The target was a 2'-5' RNA ligase family protein from Streptococcus.

Target sequence: MTYAIIAGFDGMTDQKVRRVWEELAQAGISDYATQIPDRQPHLTLATYGDIAEIDRFYDALRQFAQASERVPIQISSIGSFFQSGTLYWAPRLTKQLATFHHQLHMHLAAYETSDHPSLYRPDVWFPHITLANYLNKEQLSQAFLHCQGNHSSFEGEITSLTVLAFSEGHAPQRMLAVSLGSLAHKRKGLR

Starting minibinder: MTKEERDREFNKKVLRRFYKILRRFDEDEAKKLAAEGPNYEKFRKVAAKRGLTIASLQLMLYI

Predicted structure:
């Protein structure tokens, strides 16, 4: 089993990402829209190998989410990764976003293992929202030009956390989805 | 169709996507596998030489 924690977005941001996926598919540039059924627009926060006591991991994540406010994001750039042929929207790495990501990792530090290196740990994390992946050079150029010409910067929020499980012989599974900003009592004067 | 049958059909559908990932690690091996046609067990063995599992490949494809 391999796991990821993904951030989900407000409704408008979610729709904007899905729109790009659909546009690139309709243009014949990328199959990201249909590649995996029920894929969610996301910003990946963490990845893990095997997790012992998975129910404790879920409880820890629920507690973190209940204690966390929604996180503003500012989508300000388009970029690509050479190694994976990925096109992405990049949020600004604000103090609030960086602190949220760091606090998540500190809260779940007990579940990190040395036999699962991850590019999503605080010291190496580059936040991004995937628009397409494993494109060749021509497809990547076409996708970039499409997005640059048809989309612009915008603001949104991280509103939820989802645990995805990946295993051989199975479709990716949503194991947990929790909203940020609990209805529980808040401490006065310390928002 | 059972859950196991649906999941096997899912893995067959994504095997072509896994070749795209493998090409980034070992282009020559990916070309050999593509020329031989779809073979899930052979793909698994080749991926394992690079420390890749089917689970890790699904994660890489998703995120």
């Amino acid at each position: 089993m391999t796991y990821a924690i993904i951030a989900g977005f407000d409704g408008m941001t979610d729709q904007k990402v899905r729109r790009v996926w659909e546009e690139l598919a309709q243009a014949g540039i990328s199959d990201y829209a249909t590649q995996i059924p029920d894929r969610q627009p996301h910003l990946t926060l963490a990845t893990y190998g095997d997790i012992a006591e998975i129910d404790r991991f879920y409880d820890a994540l629920r507690q973190f989410a209940q204690a966390s406010e929604r996180v503003p994001i500012q989508i300000s750039s388009i970029g690509s990764f050479f190694q994976s042929g990925t096109l992405y929207w990049a949020p600004r790495l604000t103090k609030q976003l960086a602190t949220f990501h760091h606090q998540l990792h500190m809260h779940l530090a007990a579940y990190e293992t040395s036999d699962h290196p991850s590019l999503y740990r605080p010291d190496v994390w580059f936040p991004h929202i995937t628009l397409a992946n494993y494109l060749n050079k021509e497809q990547l150029s076409q996708a970039f030009l499409h997005c640059q010409g048809n989309h612009s910067s915008f603001e949104g929020e991280i509103t939820s956390l989802t645990v995805l499980a990946f295993s051989e012989g199975h479709a990716p599974q949503r194991m947990l989805a929790v909203s940020l900003g609990s209805l529980a009592h808040k401490r006065k004067g310390l928002r | 169709m059972t859950k196991e049958e649906r999941d096997r059909e899912f893995n067959k559908k994504v095997l072509r996507r896994f070749y795209k990932i493998l090409r980034r690690f070992d282009e020559d091996e990916a070309k050999k596998l593509a020329a031989e046609g779809p073979n899930y067990e052979k793909f698994r063995k080749v991926a394992a030489k690079r420390g890749l599992t089917i689970a890790s490949l699904q994660l890489m494809l998703y995120i």

Every structure and binding effect described here was computed, and none was measured.

## Candidate 1: position 62

The first mutation put proline in place of Tyr62, in the binder's fourth helix. The tyrosine lay against the target's Ile36, Arg39, His42, Leu164, Phe166 and Pro172, and made hydrogen bonds with Tyr32 and the Gln40 backbone. Predicted binding was far weaker than for the starting design, which remained the parent. No reliable bound arrangement emerged. Proline lacks the large aromatic ring and tends to distort a helix, and either could account for the loss.

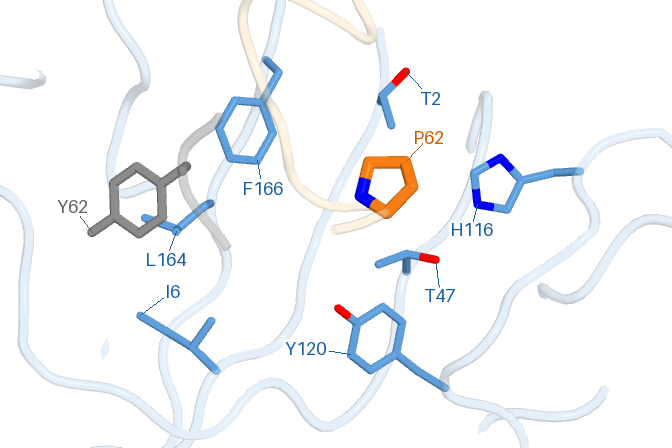
Proline (orange) in place of Tyr62 (gray), with the candidate laid onto the parent's pose and target residues, including Leu164 and Phe166, in blue. Dashes in these pictures mark polar contacts in a single prediction; the text counts only contacts that most of the models share.

## Candidate 2: position 58

Phenylalanine went in place of Gln58, a fourth-helix residue that touched the target's Phe166 and hydrogen-bonded to the backbone of His170. Predicted affinity was essentially unchanged, and the parent was kept. The ring met Phe166 and Ser167, so added nonpolar contact may have offset the missing hydrogen bond.

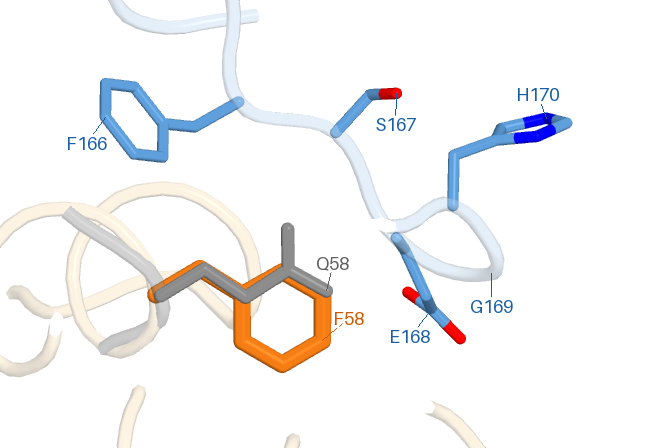
Phenylalanine in place of Gln58, with the target's Phe166 through His170.

## Candidate 3: position 61

This candidate carried lysine in place of Leu61. From the fourth helix, the leucine nestled among the target's Gln35, Ile36 and Tyr134, while its backbone hydrogen-bonded to Arg39 and Asn133. The mutation was expected to reduce affinity sharply and was dropped. The binder could no longer be placed with confidence, probably because a charged amine is costly to bury among largely nonpolar neighbors.

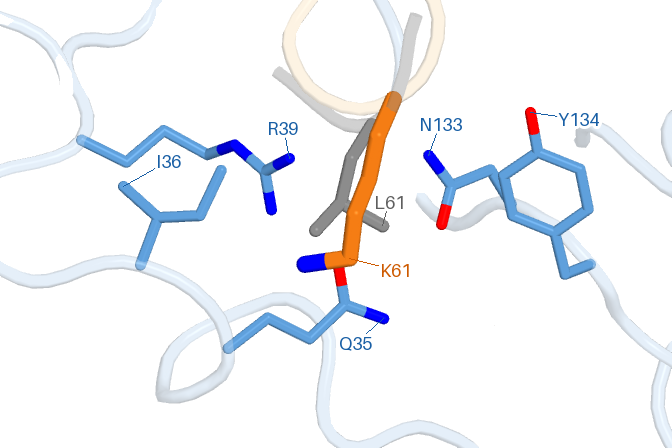
Lysine in place of Leu61, with the target's Gln35, Ile36 and Tyr134.

## Candidate 4: position 55

Next came tyrosine in place of Ala55, whose methyl group rested on the target's Phe166 from the fourth helix. This was a much poorer predicted binder, so alanine stayed. Its position on the target was uncertain. A plausible reading is that a bulky, rigid ring did not fit where the helix approached the target so closely.

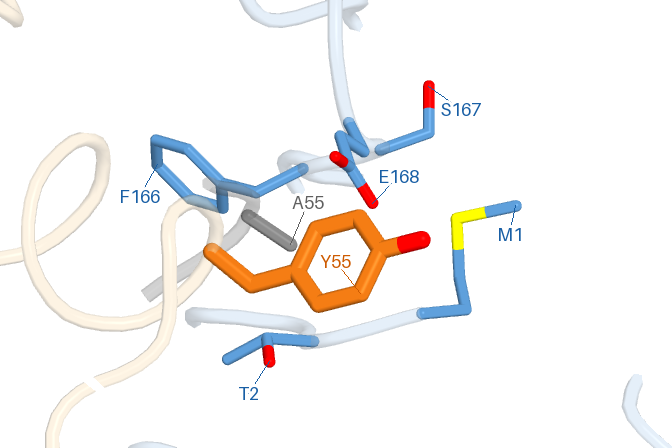
Tyrosine in place of Ala55, near the target's Thr2, Phe166 and Ser167.

## Candidate 5: position 55

The same contact with target Phe166 was altered by leucine in place of Ala55. Predicted affinity fell, and the parent stood. Leucine reached the target's Thr2 and Ser167 as well as Phe166, but the binder's Gln58 came off Phe166 and its Tyr40 left target Glu168. Although other contacts formed, the extra bulk seems to have unsettled neighboring ones. A side chain that touches more of the target does not necessarily improve the whole interface.

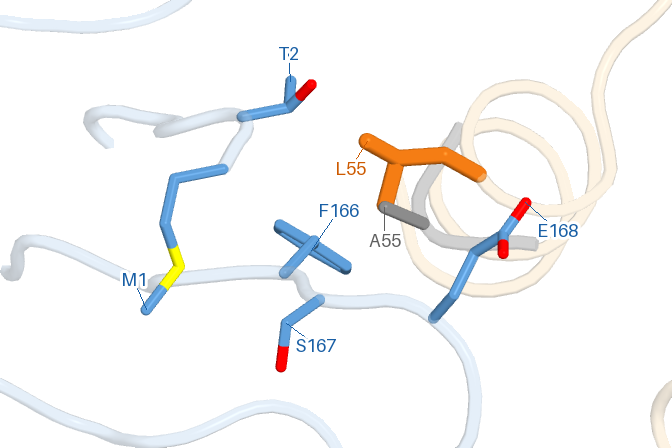
Leucine in place of Ala55, near the target's Thr2, Phe166, Ser167 and Glu168.

## Candidate 6: position 7

In the first helix, histidine went in place of Asp7, which leaned on the target's His170 and hydrogen-bonded to it. Predicted binding stayed about level, and the mutation was not adopted. The histidine found no lasting partner, and the binder also lost the contacts of Lys3, Phe10 and Asn11 with target His170, Pro172 and Gly169, respectively. These particular interactions apparently contributed little.

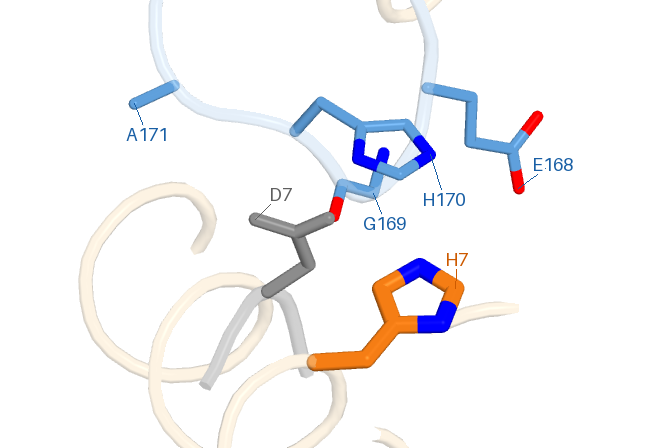
Histidine in place of Asp7, beside the target loop from Glu168 to Ala171.

## Candidate 7: position 21

Further along the first helix, valine was tried in place of Ile21, which touched the target's Tyr134. The candidate was a better predicted binder and became the parent. Valine, one carbon smaller, kept the nonpolar contact with Tyr134, and the binder's Tyr40 gained one with target Gly169. A subtle change in seating is possible, but the contacts did not clearly explain the gain.

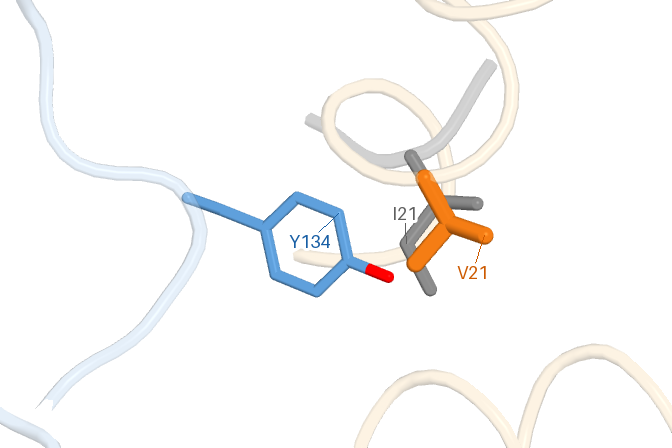
Valine in place of Ile21, with the target's Tyr134.

## Candidate 8: position 25

Leucine went in place of Phe25, a first-helix residue with no persistent contact on the target. Predicted affinity hardly moved, and the parent was retained. Leucine likewise had no steady partner, which suggests that either hydrophobic residue could serve here. The contact between binder Tyr40 and target Gly169 disappeared at no evident cost, making it a doubtful explanation for the previous result.

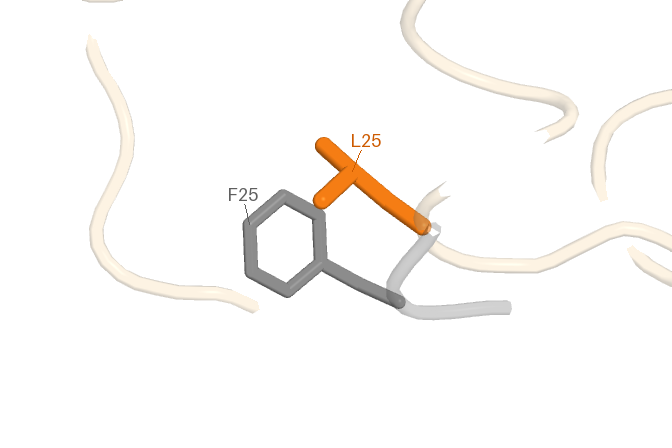
Leucine in place of Phe25, with no target residue near enough to show.

## Candidate 9: positions 17 and 25

Two first-helix mutations came together: asparagine in place of Arg17 and leucine in place of Phe25. The arginine formed a salt bridge with the target's Asp31 and touched Gln35, whereas Phe25 had no regular partner. Predicted binding was stronger, and both mutations passed into the new parent.

Asn17 gave up the salt bridge and hydrogen-bonded to the Gln35 backbone, while Leu25 still made no steady contact. Elsewhere, binder Arg6 reached target Asp38, and a few contacts lapsed, including that of binder Leu59 with target Thr2. Because Leu25 alone had made no difference, the comparison points to Asn17, at least alongside that leucine. A short amide may suit this target loop better than a long, flexible arginine.

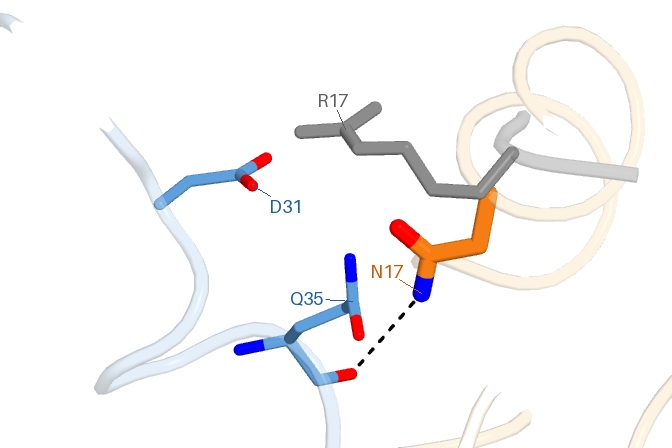
Asparagine in place of Arg17, with the target's Asp31 and Gln35.

## Candidate 10: positions 61 and 62

This candidate combined phenylalanine in place of Leu61 with methionine in place of Tyr62. In the parent, the leucine lay against target Gln35, Ile36 and Tyr134, and the tyrosine filled the site that included His42, Leu164 and Phe166. It was expected to be a much weaker binder and was discarded.

Phe61 kept only Tyr134 and a backbone hydrogen bond to Asn133. Met62 touched Ile36 and bonded through its backbone to Arg39, leaving the tyrosine's other partners behind. Neither mutation can be blamed separately, but both new residues are hydrophobic, so this region probably requires a particular shape as well as nonpolar surface.

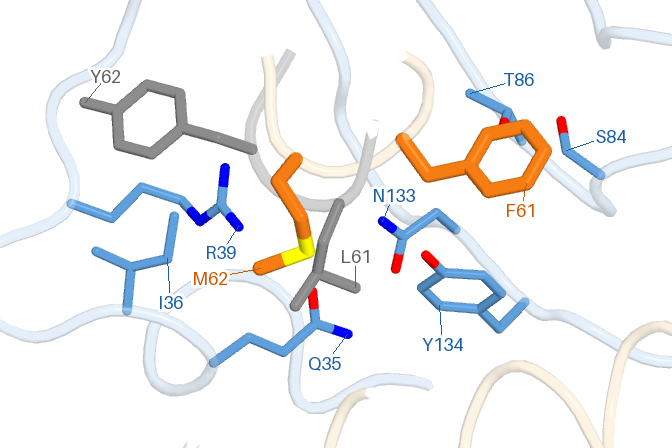
Phenylalanine in place of Leu61 and methionine in place of Tyr62, with target residues including Ile36, Arg39, Asn133 and Tyr134.

## Candidate 11: position 21

Methionine was introduced in place of Val21, which sat against the target's Tyr134. Predicted affinity rose, and this candidate took over as parent. Met21 held the same contact, and binder Asn17 now also rested against target Gln35. Since both valine and the longer methionine had brought gains, size alone was no explanation. Perhaps the flexible, sulfur-containing chain adapted better to the aromatic ring.

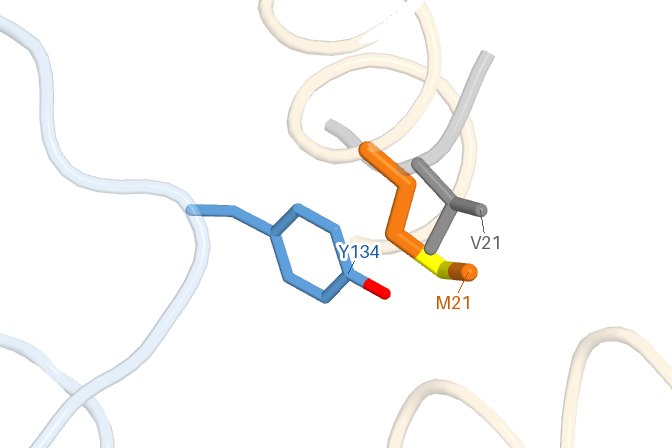
Methionine in place of Val21, with the target's Tyr134.

## Candidate 12: position 62

Proline in place of Tyr62 was tried again on the current parent, where the tyrosine still had its original target partners, among them Ile36, His42 and Phe166. Predicted affinity fell steeply, and tyrosine was kept. Once more there was no trustworthy bound structure. The changes in the first helix evidently could not make up for disrupting this part of the fourth.

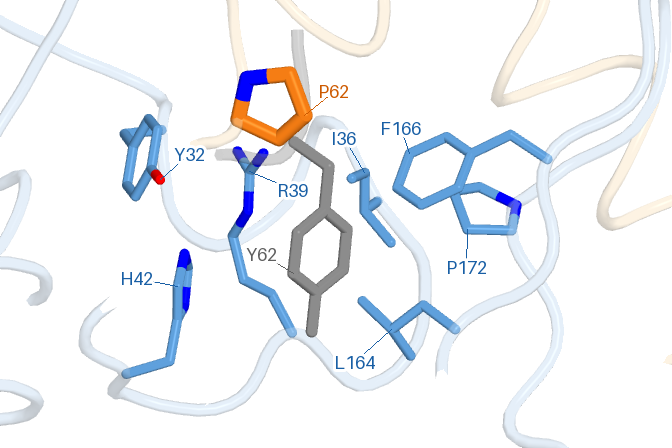
Proline in place of Tyr62, among the target's Tyr32, Ile36, Arg39, His42, Leu164, Phe166 and Pro172.

## Candidate 13: position 20

Phenylalanine went in place of Lys20, a first-helix residue that formed a salt bridge with the target's Asp31. The result was a comparable predicted binder, and the parent did not change. The ring only grazed target Tyr134, but the binder's Arg16 took up a salt bridge with Asp31, and the backbones of its Met60 and Tyr62 gained hydrogen bonds to target Tyr134 and His42. These replacements may have covered for the lysine.

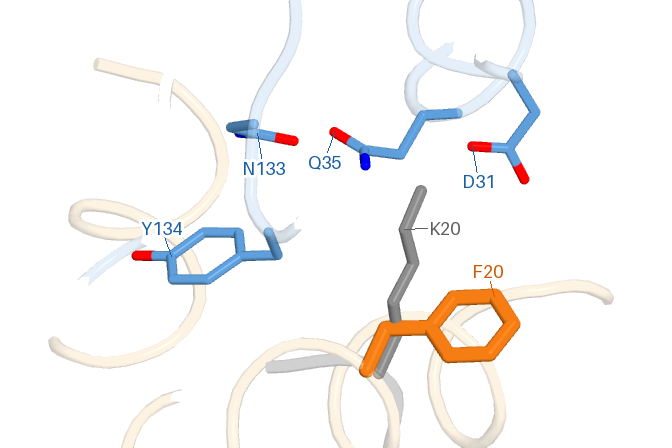
Phenylalanine in place of Lys20, with the target's Asp31, Gln35 and Tyr134.

## Candidate 14: position 21

The next mutation put glutamate in place of Met21, the first-helix neighbor of target Tyr134. Predicted binding was far weaker, so methionine remained. Glutamate lost Tyr134 and merely brushed target Gln83. Contacts shifted along the helix too, with binder Arg6 leaving target Asp38, and binder Glu9 and Phe10 leaving target Pro37. A carboxylate prefers water to an aromatic face, which probably dislodged the helix from its earlier position.

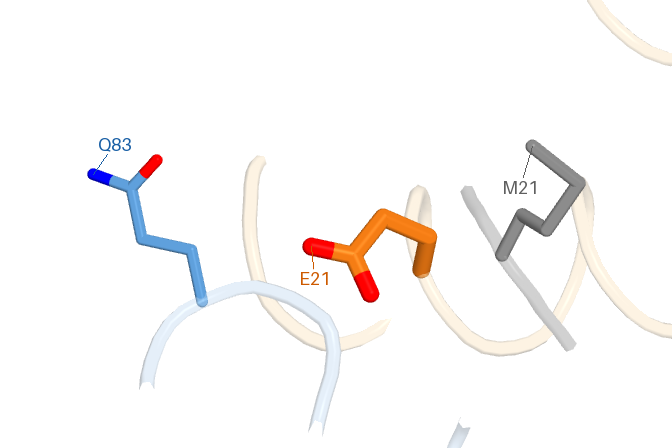
Glutamate in place of Met21, near the target's Gln83, with the parent laid onto the candidate's pose.

## Candidate 15: positions 20 and 21

Glutamate in place of Lys20 was paired with isoleucine in place of Met21. The old residues engaged the target's Asp31 and Tyr134, respectively. Together the mutations were expected to reduce affinity, and neither was carried forward.

Ile21 still met Tyr134, which Glu20 scarcely reached, and binder Arg16 again paired with Asp31. The binder's Asn17 no longer rested against target Gln35, and its Arg24 exchanged a hydrogen bond to the target backbone at Phe82 for one at Tyr134. Repulsion between Glu20 and Asp31 could have contributed, as could a poorer fit of isoleucine, but this candidate did not separate them.

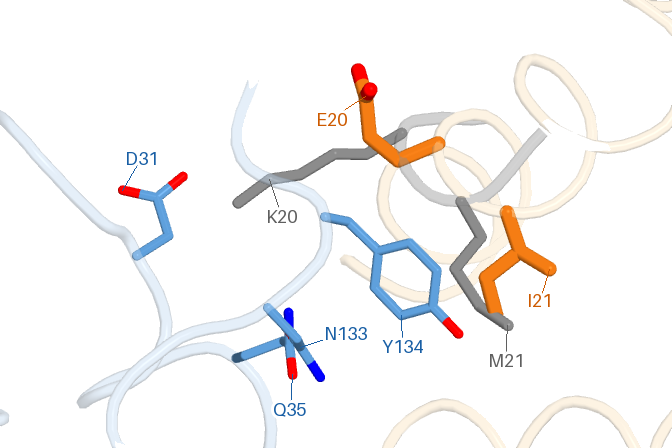
Glutamate in place of Lys20 and isoleucine in place of Met21, with the target's Asp31, Gln35 and Tyr134.

## Candidate 16: position 9

Aspartate went in place of Glu9, which touched the target's Pro37 from the first helix. Predicted binding was much the same, and glutamate was retained. The shorter side chain preserved both the charge and the Pro37 contact, which is probably why it mattered so little.

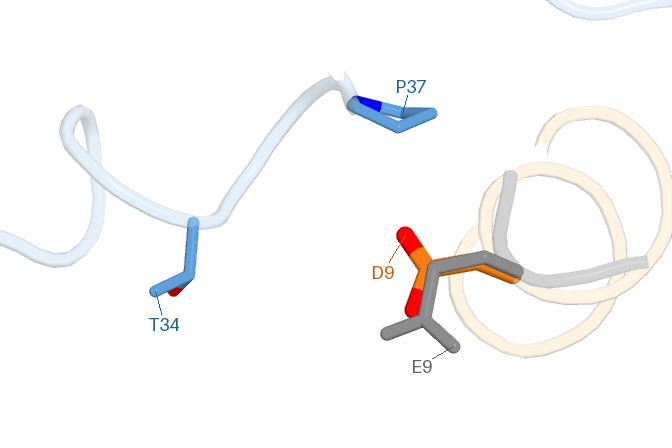
Aspartate in place of Glu9, with the target's Thr34 and Pro37.

## Candidate 17: position 17

Tyrosine was tried in place of Asn17, which lay against the target's Gln35 and hydrogen-bonded to its backbone. This was a poorer predicted binder and was set aside. The ring contacted target Asp31 and Gln35 without making that hydrogen bond. The binder's Arg6, Glu9 and Arg24 also lost their respective contacts with target Asp38, Pro37 and Phe82, suggesting that the larger residue shifted the helix.

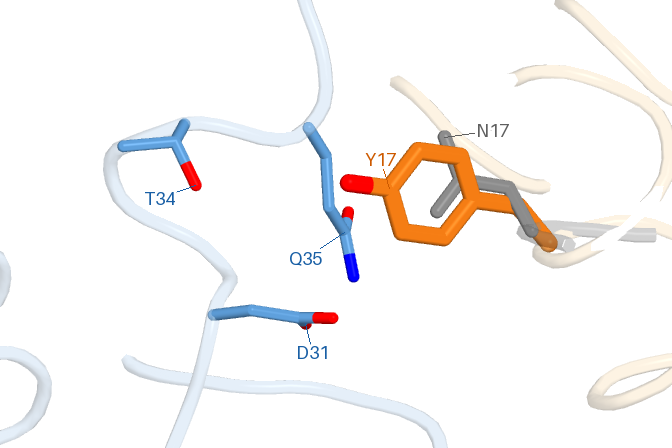
Tyrosine in place of Asn17, with the target's Asp31, Thr34 and Gln35.

## The resulting design

The best design overall was candidate 11, expected to be a much stronger binder than the start and modelled with a confident interface. It carried asparagine in place of Arg17, methionine in place of Ile21 and leucine in place of Phe25. In its final model, Leu25 joined Met21 and Arg24 against the target's Tyr134.

Final sequence: MTKEERDREFNKKVLRNFYKMLRRLDEDEAKKLAAEGPNYEKFRKVAAKRGLTIASLQLMLYI

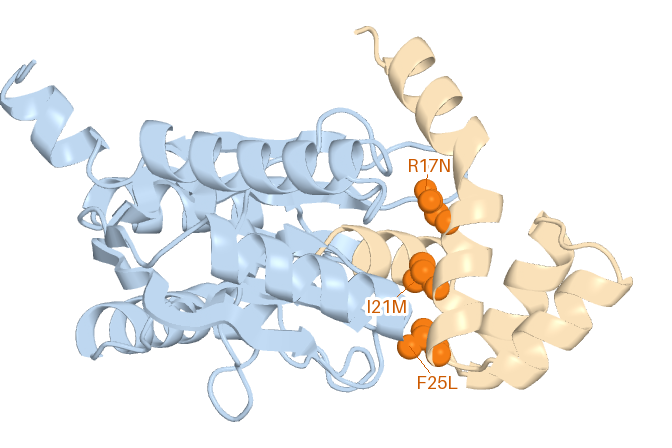
The whole final complex, with the target in pale blue, the binder in pale orange and the side chains that differ from the start as orange spheres.

## What this target wants from a binder

The predictions favored keeping the fourth helix as the apparent anchor. That meant tyrosine at binder position 62, combining a broad ring with hydrogen bonding in the site lined by target Ile36, His42, Leu164 and Phe166. It also meant leucine at 61, against target Ile36 and Tyr134, and a small alanine at 55, facing target Phe166.

The predicted gains came from the first helix. Binder position 21 did best with a nonpolar side chain on target Tyr134, especially methionine, and position 17 with a compact asparagine able to bond to the target's Gln35 backbone. Binder positions 7, 9, 20, 25 and 58 each tolerated the single replacement tried there on its own.

The predictions disfavored proline at 62, lysine at 61, glutamate at 21, bulky residues at 55 and tyrosine at 17. They also went against two combinations in the binder, Phe61 with Met62 and Glu20 with Ile21. Overall, well-fitted nonpolar contacts appeared to matter more than preserving any one salt bridge to the target's Asp31.